The starting design was a 125-residue nanobody, modelled against a bacterial cupin domain-containing protein at a site made mostly of loops. Every structure and effect described here was computed, and none comes from a binding experiment.

Target sequence: MSASIFTHLDDNHPGPWNPHPAFTGVSLKATLCGADTNNAFSAHLVRIDPGCVIGMHTHETQCELHEVAEGSGQCVLAGEVLDYAPGVSAVMPVGAAHEVRAGKNGLKILAKFVPPLV

Starting nanobody: QVQLVESGGGSVQAGGSLRLSCAASGYTSSIVFMGWFRQAPGKEREGVAALLRSLGMSYYADSVKGRFTVSLDNAKNTVYLQMNSLKPEDTALYYCAADTRPLRENQLGVDYDYWGQGTQVTVSA

Folding the sequences together gives this model.
Amino acid sequence: MSASIFTHLDDNHPGPWNPHPAFTGVSLKATLCGADTNNAFSAHLVRIDPGCVIGMHTHETQCELHEVAEGSGQCVLAGEVLDYAPGVSAVMPVGAAHEVRAGKNGLKILAKFVPPLV
Amino acid sequence: QVQLVESGGGSVQAGGSLRLSCAASGYTSSIVFMGWFRQAPGKEREGVAALLRSLGMSYYADSVKGRFTVSLDNAKNTVYLQMNSLKPEDTALYYCAADTRPLRENQLGVDYDYWGQGTQVTVSA
Repeated sequence: MSASIFTHLDDNHPGPWNPHPAFTGVSLKATLCGADTNNAFSAHLVRIDPGCVIGMHTHETQCELHEVAEGSGQCVLAGEVLDYAPGVSAVMPVGAAHEVRAGKNGLKILAKFVPPLV
Repeated sequence: QVQLVESGGGSVQAGGSLRLSCAASGYTSSIVFMGWFRQAPGKEREGVAALLRSLGMSYYADSVKGRFTVSLDNAKNTVYLQMNSLKPEDTALYYCAADTRPLRENQLGVDYDYWGQGTQVTVSA
């Protein structure tokens, strides 16, 4: 097994935060790729600055799991609003349009993609 | 320099389906977003669907949501638009476009860097 044991979900995980190409104030850090998980899933840290938004979008081939690690905000999925706070988990089904809004303290989310995004 | 060639247009009855293809060539590694746009007679060009290549994120105009799907074959540098449940108001010249900007907040904006010549889609009642 080549996958590393997860040890950090924050800035201490090795590697750079990369700005999101579509949404200002959103940064991503890949923590596990498909190669690390025998092509089962990929994992990412997502950081959303205060008041910033990952705008409405879909993933046509991946199911996505959000696990809120820090901060507060909201997710809009299929017209329904779910409050995000530490400990909240939510599934974004394949092809389901969703949007994530950070509150005044921002959001940090652990995201997993099945099948792997990278 | 990026070149885009659309194909797959044609005539279909309302309720039917078509699949458009857009093959990209040239300096394709510079492409960040690919999109589909359309222009009906007497109307302004409008965004239909867009795809962010690196993260597999898709964006749709409200008028086509649930009916159209954008997808990408990275190996072929080809983006597709699957159009289902077609309506006469979908009749337009459909353009493929590619954008190289590292950040694009309006994913369906008509200011993409590179454009194809377009392929006609006609939907009869």

Residues are numbered sequentially along each chain, not by an antibody scheme. The nanobody's CDR2 lay across the target's His20, Phe23 and His57 to His59, while its framework residues Tyr60 and Thr69 met the target's Glu60. CDR1 and CDR3 gathered around the target loop running from Pro21 to Thr24.

The first step made two changes in CDR2, L55P and G56D. Leu55 had rested against the target's His20 and Leu28, and the Gly56 backbone had hydrogen-bonded to target His59. The modelled interface deteriorated sharply, leaving the starting design as the running best. No reliable pose emerged, perhaps because proline distorted the loop or the new charge was poorly accommodated.

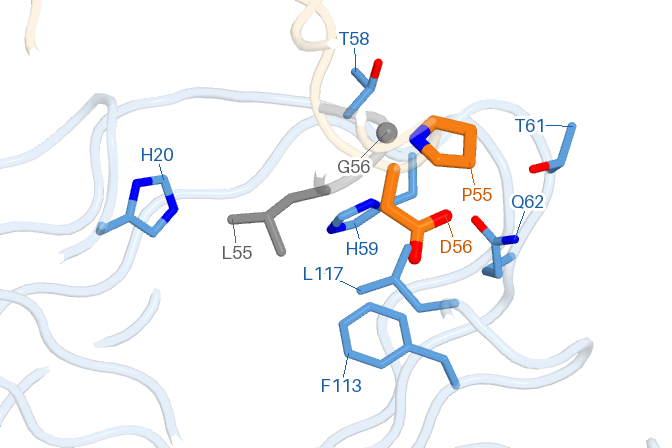
L55P and G56D are overlaid on the earlier pose, with old side chains gray, new ones orange, and target residues including His20 and His59 blue. These views use one predicted model apiece and draw its polar contacts as dashes; the text follows the consensus of the predictions, so the two can differ.

The second step paired F33M in CDR1 with P102E in CDR3. Phe33 had covered the target's Pro21 and Ala22, while Pro102 only grazed Pro21. A large predicted loss followed, and the nanobody could not be placed with confidence. Aromatic rings stack well on proline, so losing Phe33 may have mattered, although either change could be responsible.

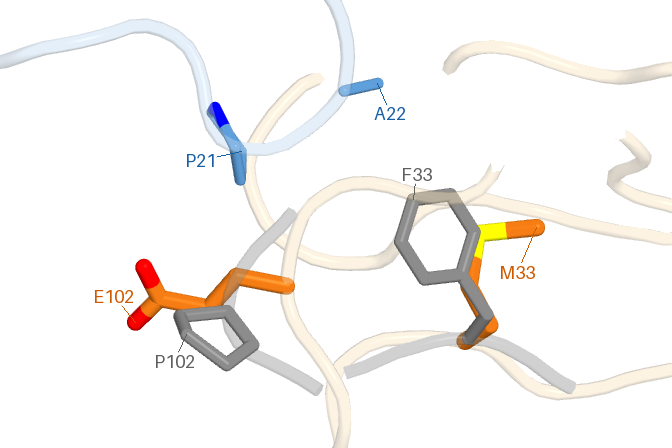
F33M and P102E are shown beside target Pro21 and Ala22.

Next came M57E with P102T. Met57 had lain among the target's His20, His57 and His59, and Pro102 at the edge of target Pro21. The modelled interface improved, and both changes were carried forward. Glu57 hydrogen-bonded to His20 while still touching the other histidines, and Thr102 remained marginal. The nanobody's Val32 and Gln107 gained contact with target Pro21 and Ala22 respectively, though its Tyr60 stopped packing against target Glu60. A carboxylate plausibly suits this histidine cluster, but neither change was tested alone.

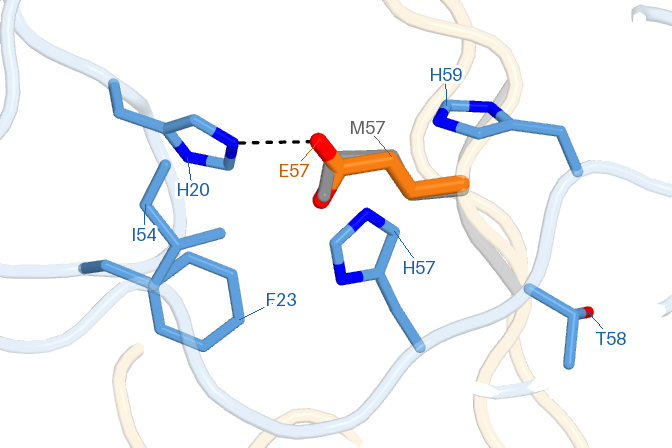
M57E is shown among target His20, His57 and His59.

The fourth step introduced T102F and L103R into CDR3, where Thr102 had brushed the target's Pro21 and Leu103 had leaned on Pro21 and Ala22. Against the new running best, the predicted loss was large. There was no dependable pose to inspect, but added bulk or charge may have fitted badly beside these small nonpolar residues.

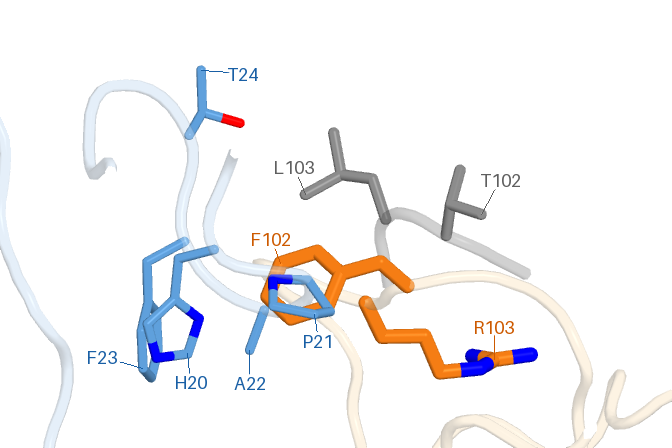
T102F and L103R are overlaid on the earlier pose near target Pro21 and Ala22.

E57L and S58N followed. Glu57 had held the hydrogen bond to target His20, and Ser58 had paired backbone to backbone with target Thr58. The modelled interface deteriorated greatly, with no clear placement. Leucine cannot make glutamate's hydrogen bond, but neither could the original methionine, so its branched shape or the new asparagine may also have contributed.

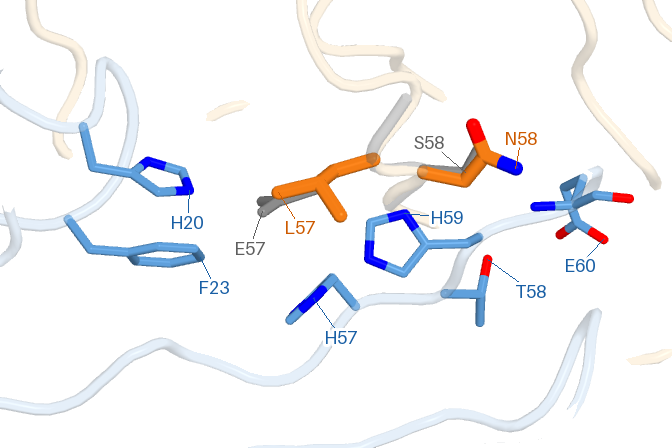
E57L and S58N are superimposed on the earlier pose beside target His20, His57 and Thr58.

The sixth step was a single change, Y59F, which removed the hydroxyl from a ring lying against the target's Phe23 and His57. The result was a predicted loss, so tyrosine stayed. Phe59 kept the same partners, while the nanobody's Val32 lost touch with target Pro21. These contacts did not clearly explain the hydroxyl's value.

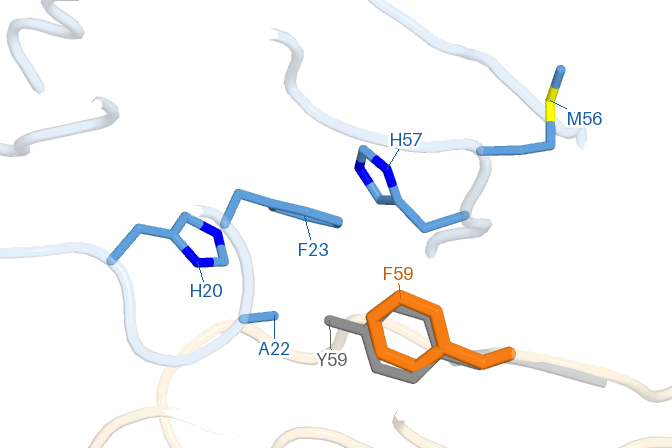
Y59F is shown with target Phe23, Met56 and His57.

L52F was then combined with S58N. Leu52 had touched target Pro21, and Ser58 had made its backbone bond to target Thr58. This brought a large predicted loss and left the pose uncertain. The bigger ring may have crowded Pro21, though S58N, now present in two unfavorable pairs, was also suspect.

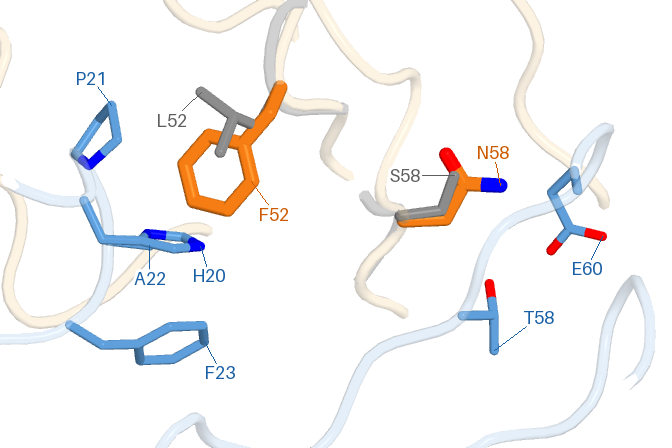
L52F and S58N are laid onto the earlier pose near target Pro21 and Thr58.

In the eighth step, Y59N put a short amide in place of the ring that met target Phe23 and His57. The modelled interface deteriorated severely, and no trustworthy pose remained. Since phenylalanine had cost less, aromatic packing was probably much of what this position supplied.

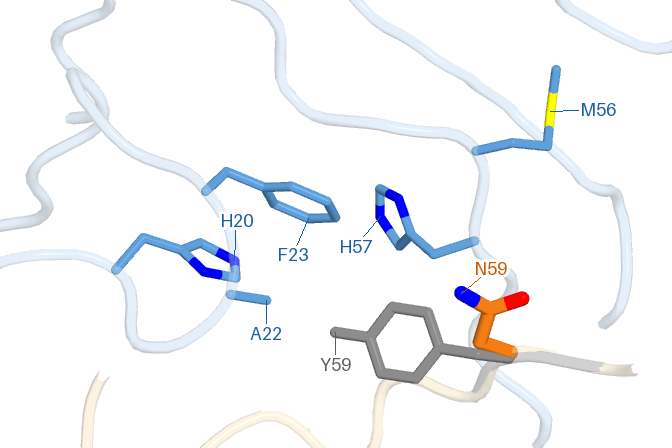
Y59N is overlaid on the earlier pose beside target Phe23 and His57.

The ninth step joined L52W to G56V, altering the leucine against target Pro21 and the glycine whose backbone bonded to target His59. The predicted loss was again large, without a settled pose. Tryptophan may have been too big, or valine, which branches close to the backbone, may have strained the loop.

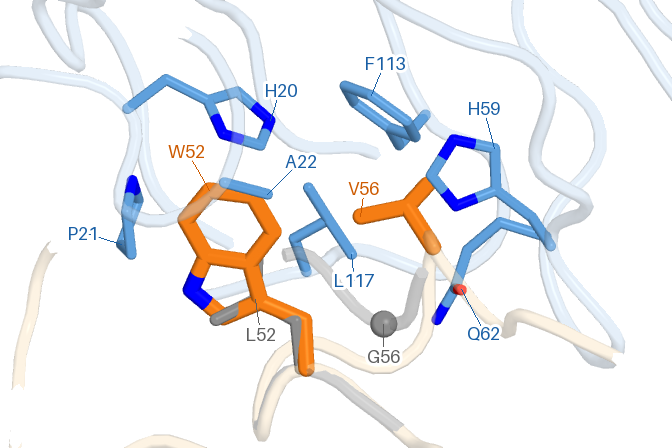
L52W and G56V are superimposed on the earlier pose near target Pro21, His59 and Gln62.

G56N was then tried alone, at a residue that had offered only its backbone bond to target His59. It gave a predicted gain and entered the running best. Asn56 preserved that bond and added hydrogen bonds to the target's Thr61 and Gln62. Its neutral amide probably helped by reaching polar partners that glycine could not, and asparagine also tolerates many of the turn shapes that glycine adopts.

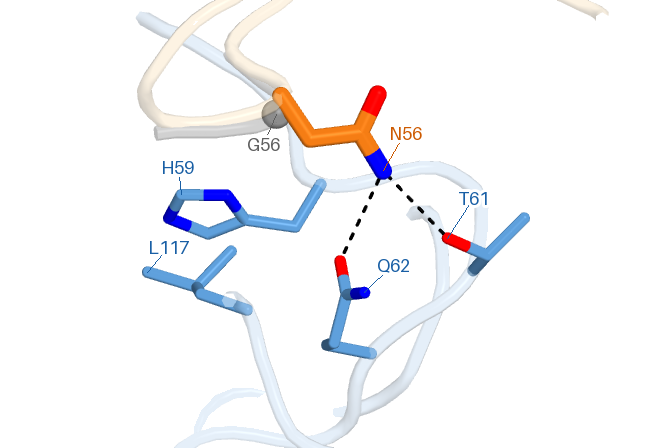
G56N is shown with target His59, Thr61 and Gln62.

The eleventh step made F33L and E105W. Phe33 had sat over target Pro21 and Ala22, and Glu105 had hydrogen-bonded to target Thr24. The modelled interface deteriorated markedly and the placement became unreliable. Removing both a ring and a hydrogen-bond acceptor may have loosened the hold on this target loop.

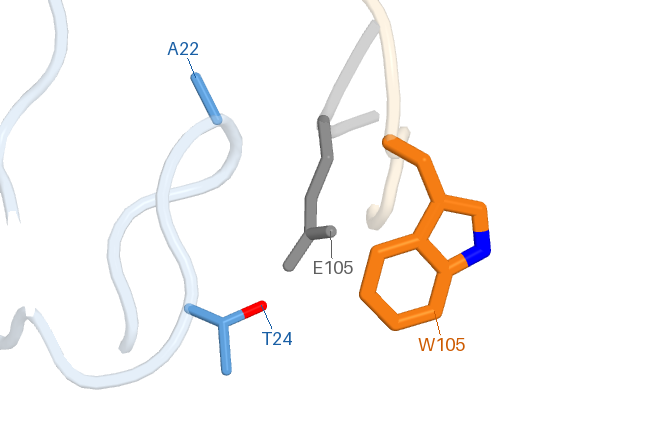
E105W is laid onto the earlier pose beside target Ala22 and Thr24.

E57R and T102M came next, replacing the glutamate bonded to target His20 and the threonine skimming target Pro21. A large predicted loss resulted, with no convincing pose. A long, positive arginine would plausibly suit the histidine cluster poorly, although methionine's share could not be separated.

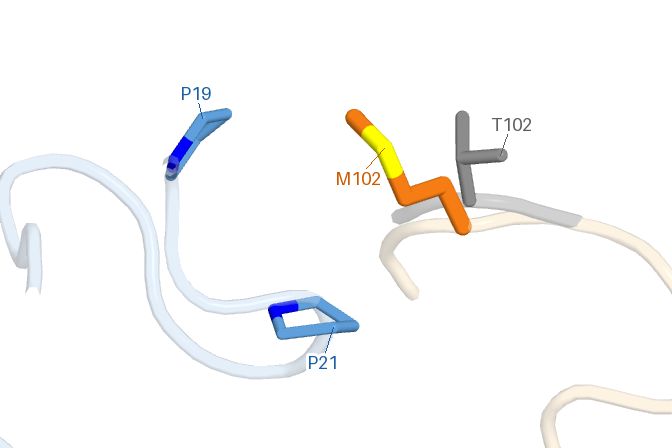
T102M is overlaid on the earlier pose near target Pro19 and Pro21.

The thirteenth step brought L103P and R104K into CDR3. Leu103 had contacted target Pro21 and Ala22, and Arg104 had shared a backbone hydrogen bond with Pro21. The modelled interface improved, and both changes were kept. Lys104 retained the backbone bond, and Pro103 made only glancing contact with Pro21, against which the nanobody's Thr102 now settled. Its Gln107 lost a hydrogen bond to the target's Ala22 backbone. The contacts alone did not account for the gain, but proline may have steadied a useful loop shape.

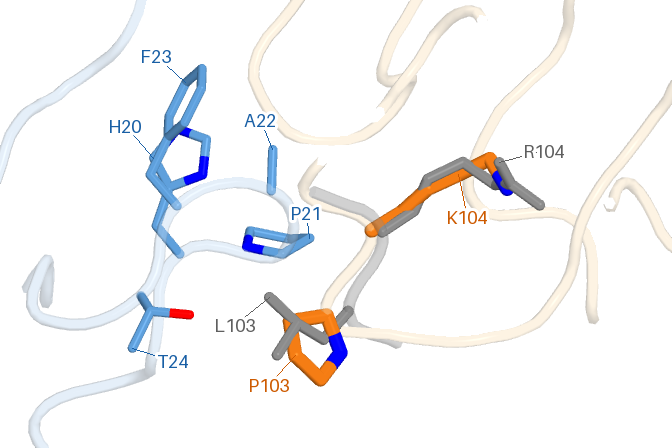
L103P and R104K are shown along the target loop from His20 to Thr24.

R101K changed a CDR3 residue that had no consistent contact with the target. The modelled interface was essentially unchanged, and the running best kept its arginine. Lysine found no steady partner either, which probably explains the indifference.

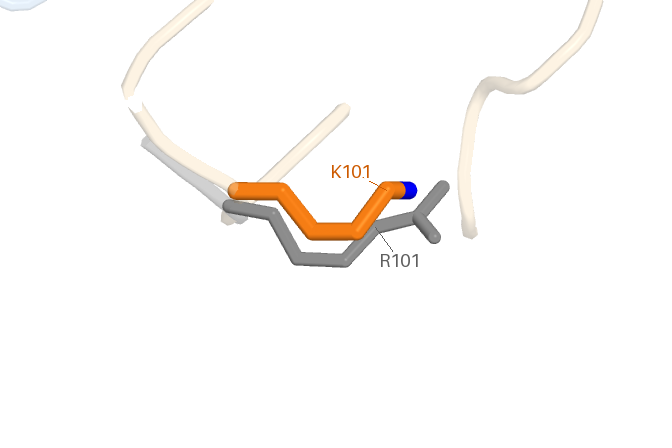
R101K is shown with no target residue close enough to draw.

The fifteenth step combined S58P and Y59V, at the serine paired with target Thr58 and the tyrosine against target Phe23 and His57. The predicted loss was large, and no firm pose was found. Proline lacks the backbone hydrogen that such pairing can require, and valine has no ring, so both changes may have hurt.

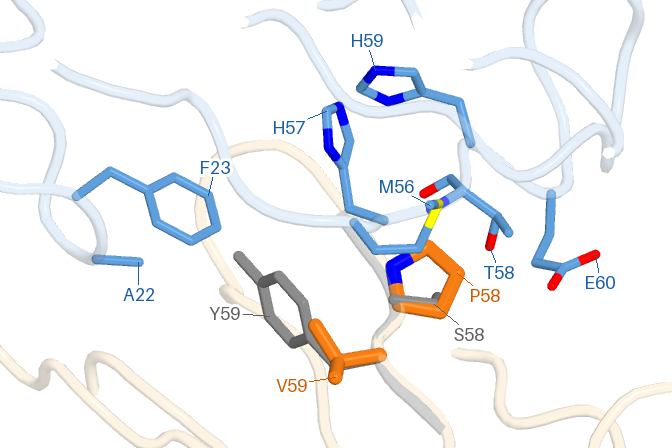
S58P and Y59V are superimposed on the earlier pose near target Phe23, His57 and Thr58.

The best design overall carried G56N, M57E, P102T, L103P and R104K. Its interface was confidently modelled and represented a large predicted gain over the start.

Final nanobody: QVQLVESGGGSVQAGGSLRLSCAASGYTSSIVFMGWFRQAPGKEREGVAALLRSLNESYYADSVKGRFTVSLDNAKNTVYLQMNSLKPEDTALYYCAADTRTPKENQLGVDYDYWGQGTQVTVSA

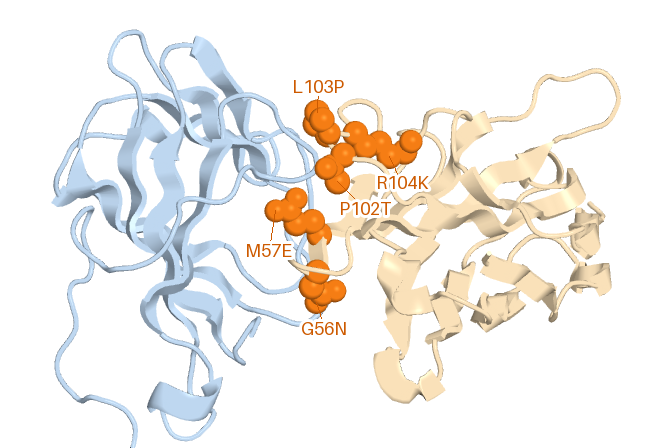
The whole final complex is shown with the target pale blue, the nanobody pale orange, and side chains that differ from the start as orange spheres.

Against this target, the predictions favor a binder anchored through CDR2. That means asparagine at 56 to reach target Thr61 and Gln62, and tyrosine at 59 against target Phe23 and His57, both supported by single changes. Paired changes point less certainly to glutamate at 57 among the target's histidines, serine at 58 with its backbone pairing intact, and leucines at 52 and 55. Around the target's Pro21 to Thr24 loop, the models favor the nanobody's aromatic Phe33, compact Thr102 and Pro103, a backbone bond from 104, and Glu105 as a partner for Thr24. They argue most directly against removing the ring at 59. With the caution due to paired changes, they also disfavor proline at 55 or 58, asparagine at 58, aspartate or valine at 56, leucine or arginine at 57, and bulkier side chains at 52, 102, 103 or 105.